# Antibody replacements at an arginine-bearing face of a T9SS sorting domain protein

An arginine on one of the target's strands reaches into a cluster of acidic side chains supplied by the heavy and light chains of an antibody Fv. The target is a T9SS type A sorting domain-containing protein from a Marinimicrobia bacterium.

Target sequence: MKSPPLPAKFKMHAAYPNPFNPTTTLSYTLPNKNNVTIRLLDLRGGILKTHRLGKQNVGRQLFKIDGRNLASGTYIAQVETAGSVLNQKITLLK

Starting design: VH: DVQLQESGPSLVKPSQTLSLTCSVTGDSITNDGWSWIRKFPGNRLEYMGFVSRSGNTYYNPSLKSRISITRDTSKNQYYLDLNSVTTEDTATYYCANDALDYWGQGTLVTVSA VL: DIVLTQSPATLSVTPGNSVSLSCRASQSIDIFLHWYQQKSHESPRLLIKYASTLQSGIPSRFSGSGSGTDFTLSINSVETEDFGMYFCQQEDMEPLTFGGGTKLEIK

All structures and binding outcomes here are computed, and none is measured. Binder residues carry the prefix H: (heavy) or L: (light), while target residues, including that arginine, Arg52, carry none. Numbering is sequential along each chain. Each candidate is made from and compared with the working design, the best one so far.

## L:Met93Gly

L:Met93Gly likely makes the antibody a far looser binder than the starting design and is set aside. In CDR-L3, the methionine lies against Leu48, Lys49 and Leu70; with glycine, no reliable binding arrangement emerges. Lost nonpolar contact is a plausible cause, although glycine may also make the loop too flexible.

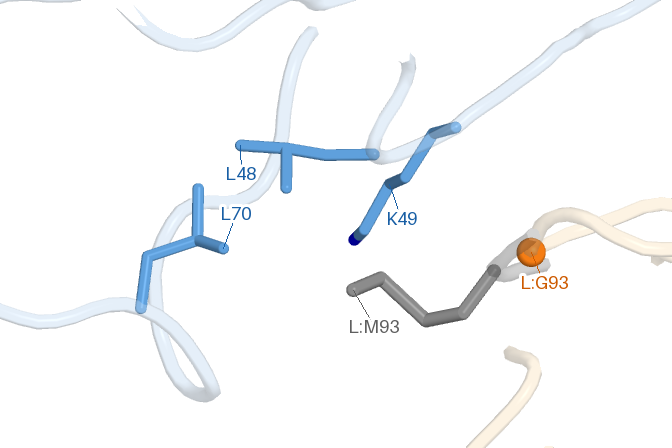
L:Met93Gly, with the old side chain in gray, the new residue in orange and the target's Leu48, Lys49 and Leu70 in blue. These views use one predicted model apiece and draw its polar contacts as dashes; the text goes by what most predictions agree on, which may be fewer bonds.

## L:Lys49Trp

Due to L:Lys49Trp, the predicted interaction is severely undermined. This framework lysine only grazes Arg52, yet the tryptophan form cannot be placed on the target with confidence. So faint a contact does not explain the loss, though a bulky indole might disturb the neighbouring loops. The lysine stays.

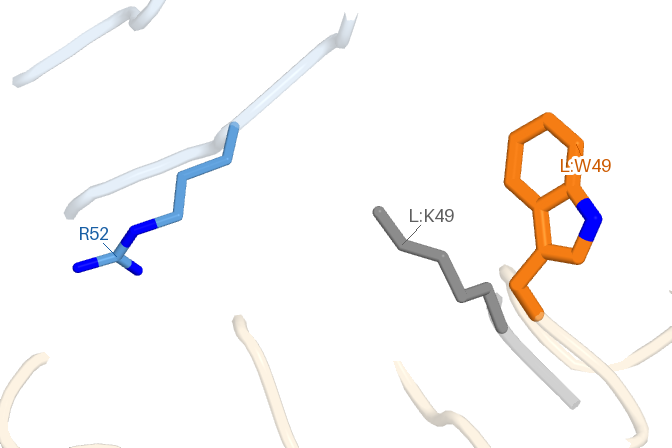
L:Lys49Trp beside the target's Arg52.

## H:Tyr58Gly

Against the target, the H:Tyr58Gly form is predicted to perform far worse than the working design and is dropped. The CDR-H2 tyrosine rests on Ile47, and without it the complex has no dependable geometry. Its ring probably provides hydrophobic cover that glycine cannot.

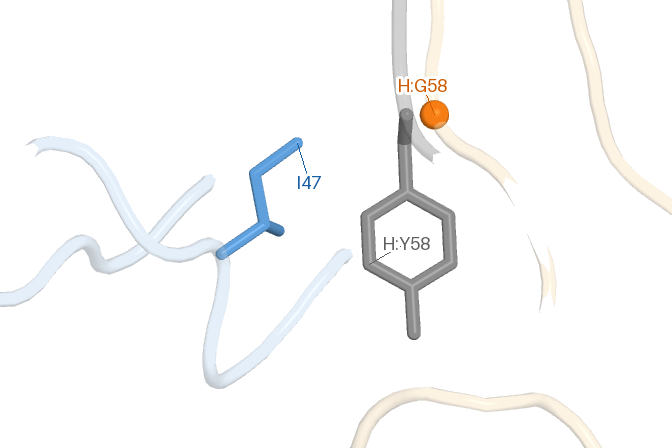
H:Tyr58Gly beside the target's Ile47.

## H:Asp98Phe

H:Asp98Phe is expected to make binding far looser and is not kept. The CDR-H3 aspartate lies against Arg52, forming a salt bridge and a backbone hydrogen bond with it. With phenylalanine, the binding mode becomes uncertain. Both the missing charge and the added bulk could be responsible.

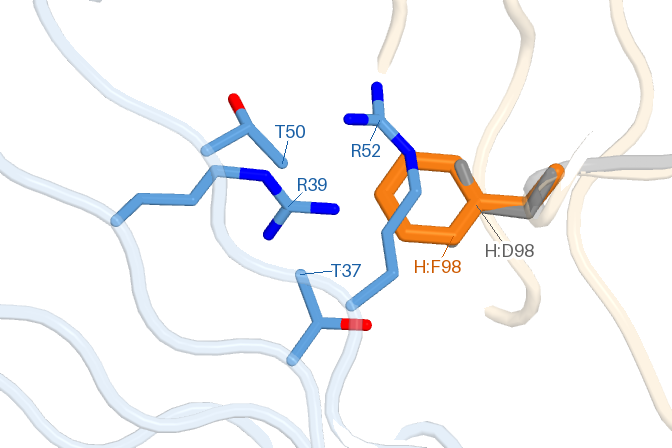
H:Asp98Phe, overlaid on the earlier design's pose, with the target's Thr37, Arg39, Thr50 and Arg52.

## L:Tyr50Leu

With L:Tyr50Leu, the modelled interaction is essentially undisturbed. The CDR-L2 tyrosine hydrogen-bonds to the backbone of Arg52, whereas leucine makes no lasting contact with the target. That bond therefore appears dispensable, but with nothing gained the working design keeps its tyrosine.

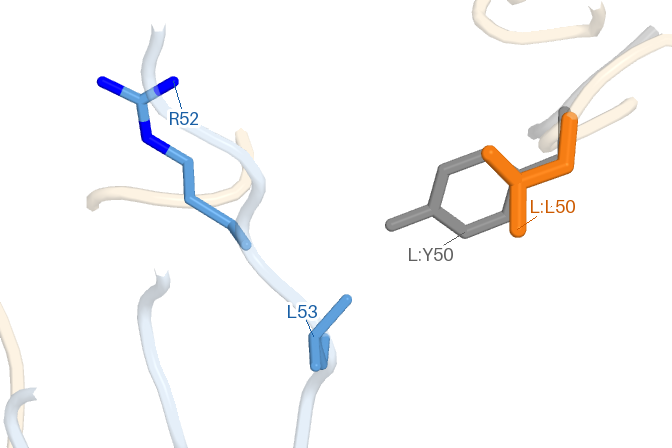
L:Tyr50Leu with the target's Arg52 and Leu53.

## L:Gln27Glu

The L:Gln27Glu form is predicted to perform on a par with the working design, which stays unchanged. Glutamine in CDR-L1 merely brushes Asn69, while glutamate settles against it and forms a hydrogen bond. The new bond may do little more than repay the cost of drawing a carboxylate out of water.

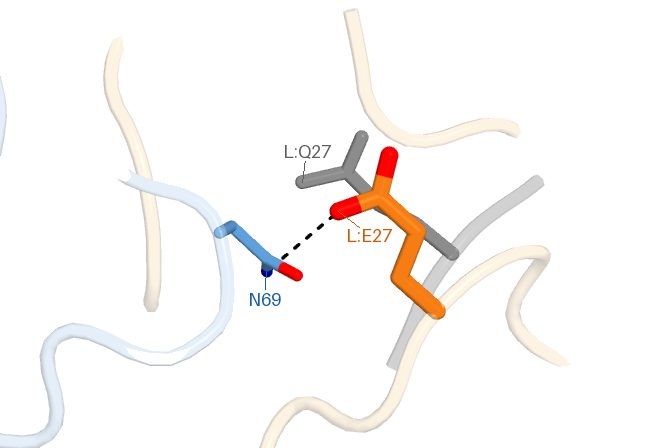
L:Gln27Glu beside the target's Asn69.

## H:Ser52Asp

H:Ser52Asp likely makes the antibody a looser binder and is rejected. The CDR-H2 serine is in marginal contact with Arg39 and Glu80. Aspartate gains a salt bridge to Arg39, but H:Ser54 loses its hydrogen bonds to Glu80 and H:Arg53 comes away from Gly83. A negative charge so near Glu80 may displace the loop, costing more than the salt bridge returns.

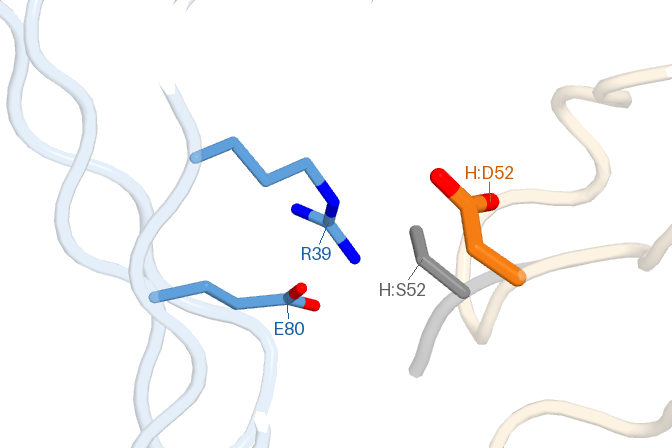
H:Ser52Asp with the target's Arg39 and Glu80.

## L:Glu94Ser

Due to L:Glu94Ser, the computed interaction is greatly weakened, so glutamate remains. This CDR-L3 residue lies along Ile47, Leu48 and Lys49, pairs its backbone with that of Leu48, hydrogen-bonds to Thr50 and forms a salt bridge with Arg52. The serine form finds no convincing placement. Serine could in principle keep the backbone pairing, which suggests that the side chain's reach and charge matter.

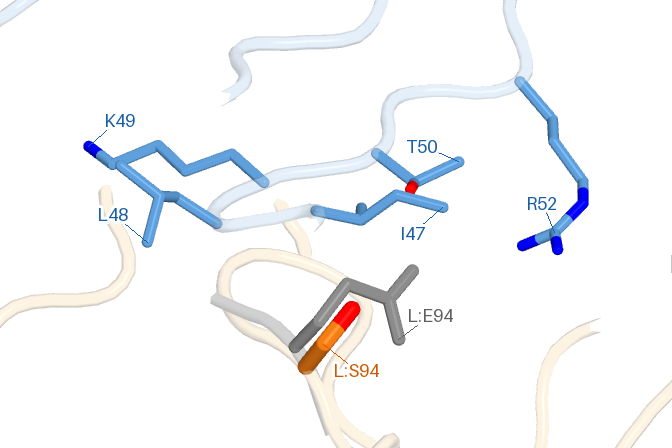
L:Glu94Ser with the target's Ile47, Leu48, Lys49, Thr50 and Arg52.

## L:Glu91Tyr

Against the target, the L:Glu91Tyr form is expected to fare far worse than the working design and is discarded. The CDR-L3 glutamate forms a salt bridge with Arg52 and a hydrogen bond to that residue's backbone, while its own backbone bonds to His51. Tyrosine leaves the complex poorly defined, presumably because a large neutral ring cannot stand in for a carboxylate beside the arginine.

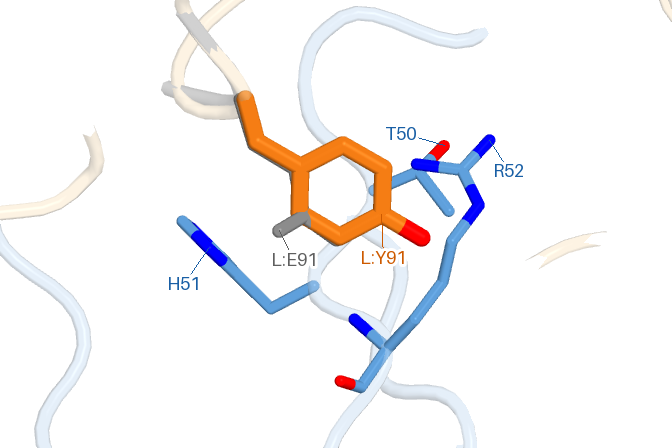
L:Glu91Tyr, overlaid on the earlier design's pose, with the target's Thr50, His51 and Arg52.

## H:Asn56Leu

H:Asn56Leu is predicted to make the antibody a tighter binder, and this candidate becomes the working design. The CDR-H2 asparagine has no persistent partner on the target, whereas leucine nestles against Arg39 and Ile47. A nonpolar side chain suits isoleucine and the aliphatic stem of arginine, so it probably extends the hydrophobic patch that H:Tyr58 already forms.

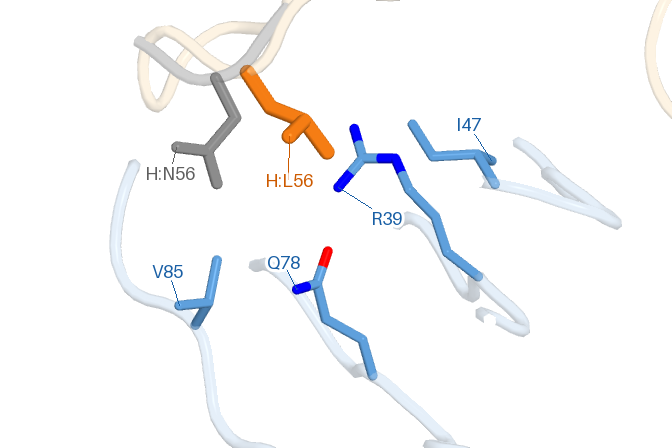
H:Asn56Leu with the target's Arg39, Ile47, Gln78 and Val85.

## L:Phe32Ile

Due to L:Phe32Ile, the predicted interaction is undermined, and phenylalanine is retained. In the working design, this CDR-L1 ring meets His51 and Phe63; isoleucine scarcely reaches His51. L:Glu91 also loses its hydrogen bonds to His51 and the Arg52 backbone, and new heavy-chain contacts with Asn34, Arg39 and Glu80 do not compensate. The flat ring seems both to suit its aromatic partners and to steady CDR-L3.

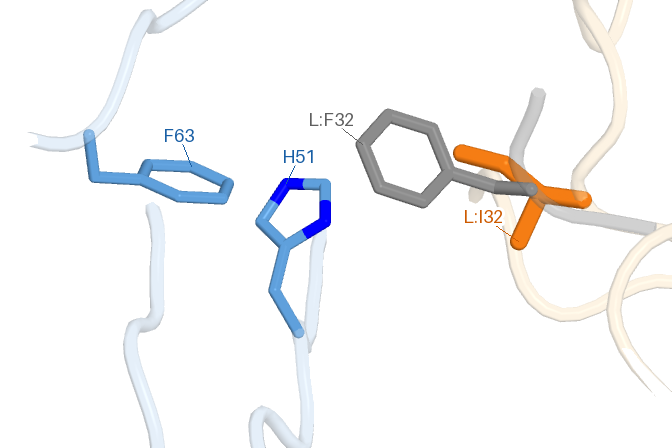
L:Phe32Ile with the target's His51 and Phe63.

## L:Leu96Ile

The L:Leu96Ile form is computed to perform about as well as the working design and is not adopted. Either side chain at this CDR-L3 position makes only glancing contact with Arg52. The isomers share their size and nonpolar character, and moving the branch point apparently matters little.

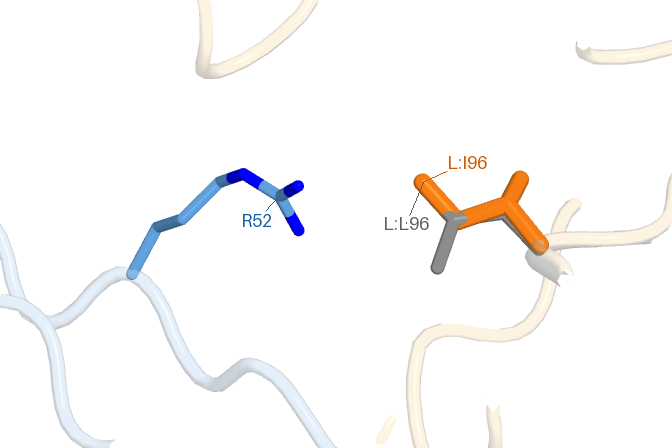
L:Leu96Ile beside the target's Arg52.

## H:Arg53Ser

H:Arg53Ser is expected to tighten binding, and it joins H:Asn56Leu in the working design. The CDR-H2 arginine leans on Ala82 and Gly83. Serine keeps the Ala82 contact and hydrogen-bonds to Glu80 and the Gly83 backbone. Elsewhere, H:Ser52 gains a bond to Glu80, the H:Asn31 backbone bonds to Asn35 and H:Phe50 meets Arg39, although L:Glu94 leaves Ile47. The small hydroxyl side chain plausibly lets the loop seat more closely around Glu80.

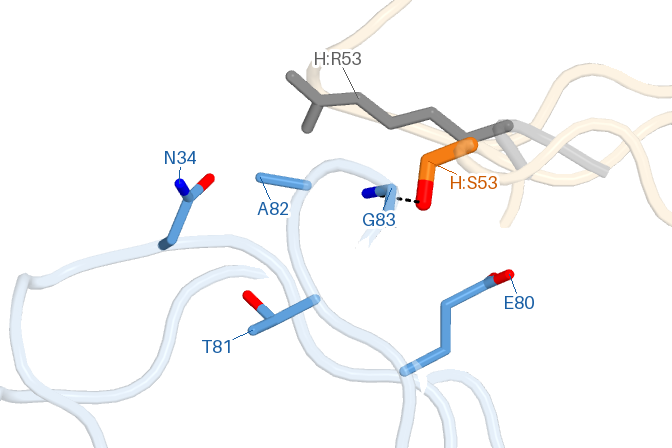
H:Arg53Ser with the target's Asn34, Glu80, Thr81, Ala82 and Gly83.

## L:Leu96Tyr

With L:Leu96Tyr, the modelled interaction is badly undermined, so leucine stays. In the current working design, that leucine sits against Arg52. Tyrosine contacts both Thr50 and Arg52, hydrogen-bonding to the threonine's backbone and to the arginine. However, L:Glu91 loses its close packing with Arg52, and H:Ser53 its bond to Glu80. Since isoleucine was tolerated, the larger polar ring may be crowding the arginine's existing partners.

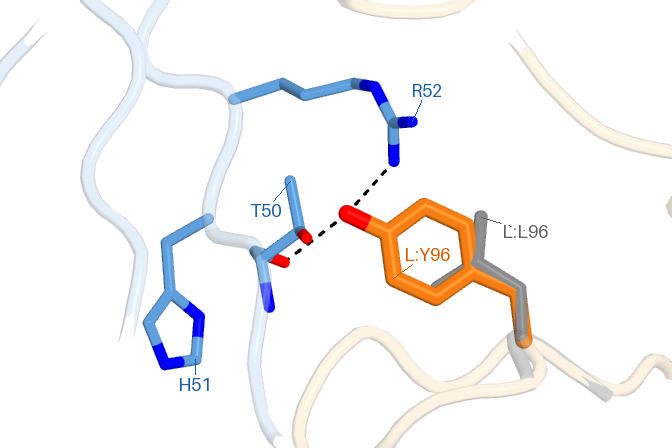
L:Leu96Tyr with the target's Thr50, His51 and Arg52.

## H:Asp32Asn

Against the target, the H:Asp32Asn form is predicted to perform worse than the working design and is set aside. The CDR-H1 aspartate only skims Asn35, whereas asparagine hydrogen-bonds to it. L:Glu94 regains Ile47, but H:Ser53 parts from Ala82 and H:Asp98 loses a hydrogen bond to Thr37. The heavy-chain loops may shift, though this mixed exchange does not clearly explain the decline.

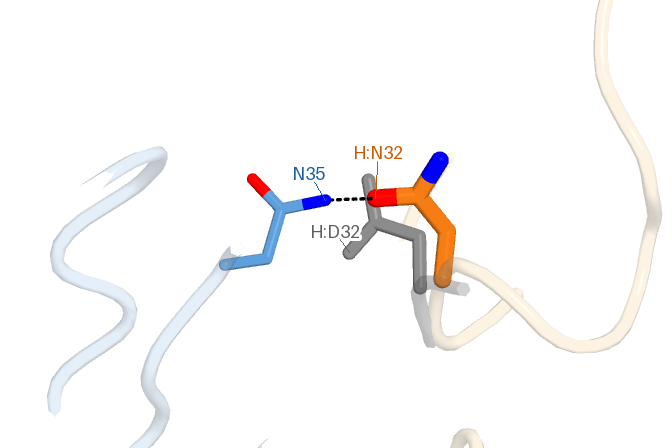
H:Asp32Asn beside the target's Asn35.

## L:Asp92Thr

L:Asp92Thr is expected to make the antibody a far looser binder and is rejected. The CDR-L3 aspartate holds the target's Lys49 through a salt bridge and a backbone hydrogen bond. Threonine makes only faint contact with Leu48, Lys49 and Asn69, and L:Glu91 no longer fits closely against Arg52. The charge pair probably helps hold this loop along the target strand.

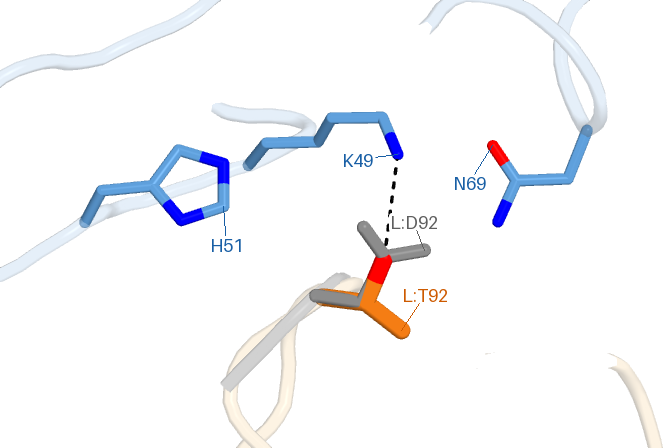
L:Asp92Thr with the target's Lys49, His51 and Asn69.

## H:Asp98Glu

After H:Asp98Glu, the predicted strength of the interaction is about the same, and aspartate is kept. Glutamate preserves the contacts with Arg52 and trades the Thr37 hydrogen bond for a salt bridge to Arg39, while approaching the like charge of Glu80. H:Ala99 meets Arg52 and L:Glu94 meets Ile47, but H:Ser53 leaves Ala82 and L:Leu96 leaves Arg52. These changes seem to cancel. Set beside the phenylalanine result, this suggests that charge matters more here than exact length.

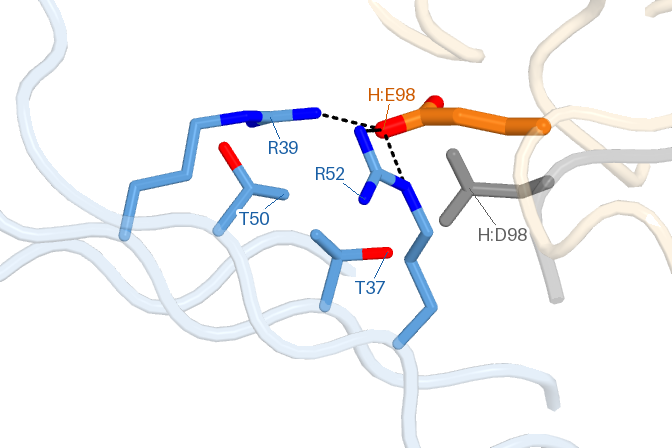
H:Asp98Glu with the target's Thr37, Arg39, Thr50 and Arg52.

## The final design and what the target favours

The best design overall carries H:Asn56Leu and H:Arg53Ser. It is predicted to bind far better than the starting design, and its interface is modelled with moderate confidence.

Final design: VH: DVQLQESGPSLVKPSQTLSLTCSVTGDSITNDGWSWIRKFPGNRLEYMGFVSSSGLTYYNPSLKSRISITRDTSKNQYYLDLNSVTTEDTATYYCANDALDYWGQGTLVTVSA VL: DIVLTQSPATLSVTPGNSVSLSCRASQSIDIFLHWYQQKSHESPRLLIKYASTLQSGIPSRFSGSGSGTDFTLSINSVETEDFGMYFCQQEDMEPLTFGGGTKLEIK

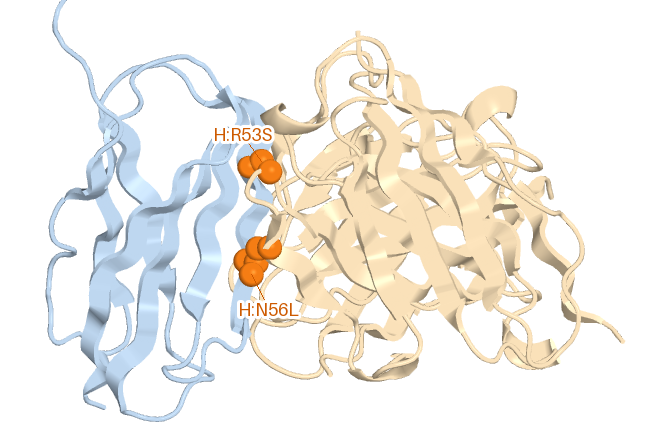
The final complex, with the target in pale blue, the binder in pale orange and the side chains from H:Asn56Leu and H:Arg53Ser as orange spheres.

The predictions favour acidic side chains facing the target's basic strand: L:Glu91, L:Glu94 and H:Asp98 around Arg52, with glutamate an acceptable substitute for H:Asp98, and L:Asp92 opposite Lys49. Around this core they favour nonpolar cover, with L:Met93 on Leu48 and Leu70, the aromatic L:Phe32 on His51 and Phe63, and H:Leu56 and H:Tyr58 on Ile47. Near Glu80 they prefer small, neutral hydrogen-bond donors, as in the run from H:Ser52 to H:Ser54.

L:Gln27 and L:Tyr50 each tolerate the replacement tried, and L:Leu96 accepts its isomer. The predictions disfavour removing the core carboxylates or the charge of H:Asp32, cutting packing side chains back to glycine, putting an acid in place of H:Ser52, and introducing large rings at L:Lys49 or L:Leu96. A new salt bridge or hydrogen bond appears to be a poor bargain when it unseats the contacts already gathered around Arg52 and Glu80.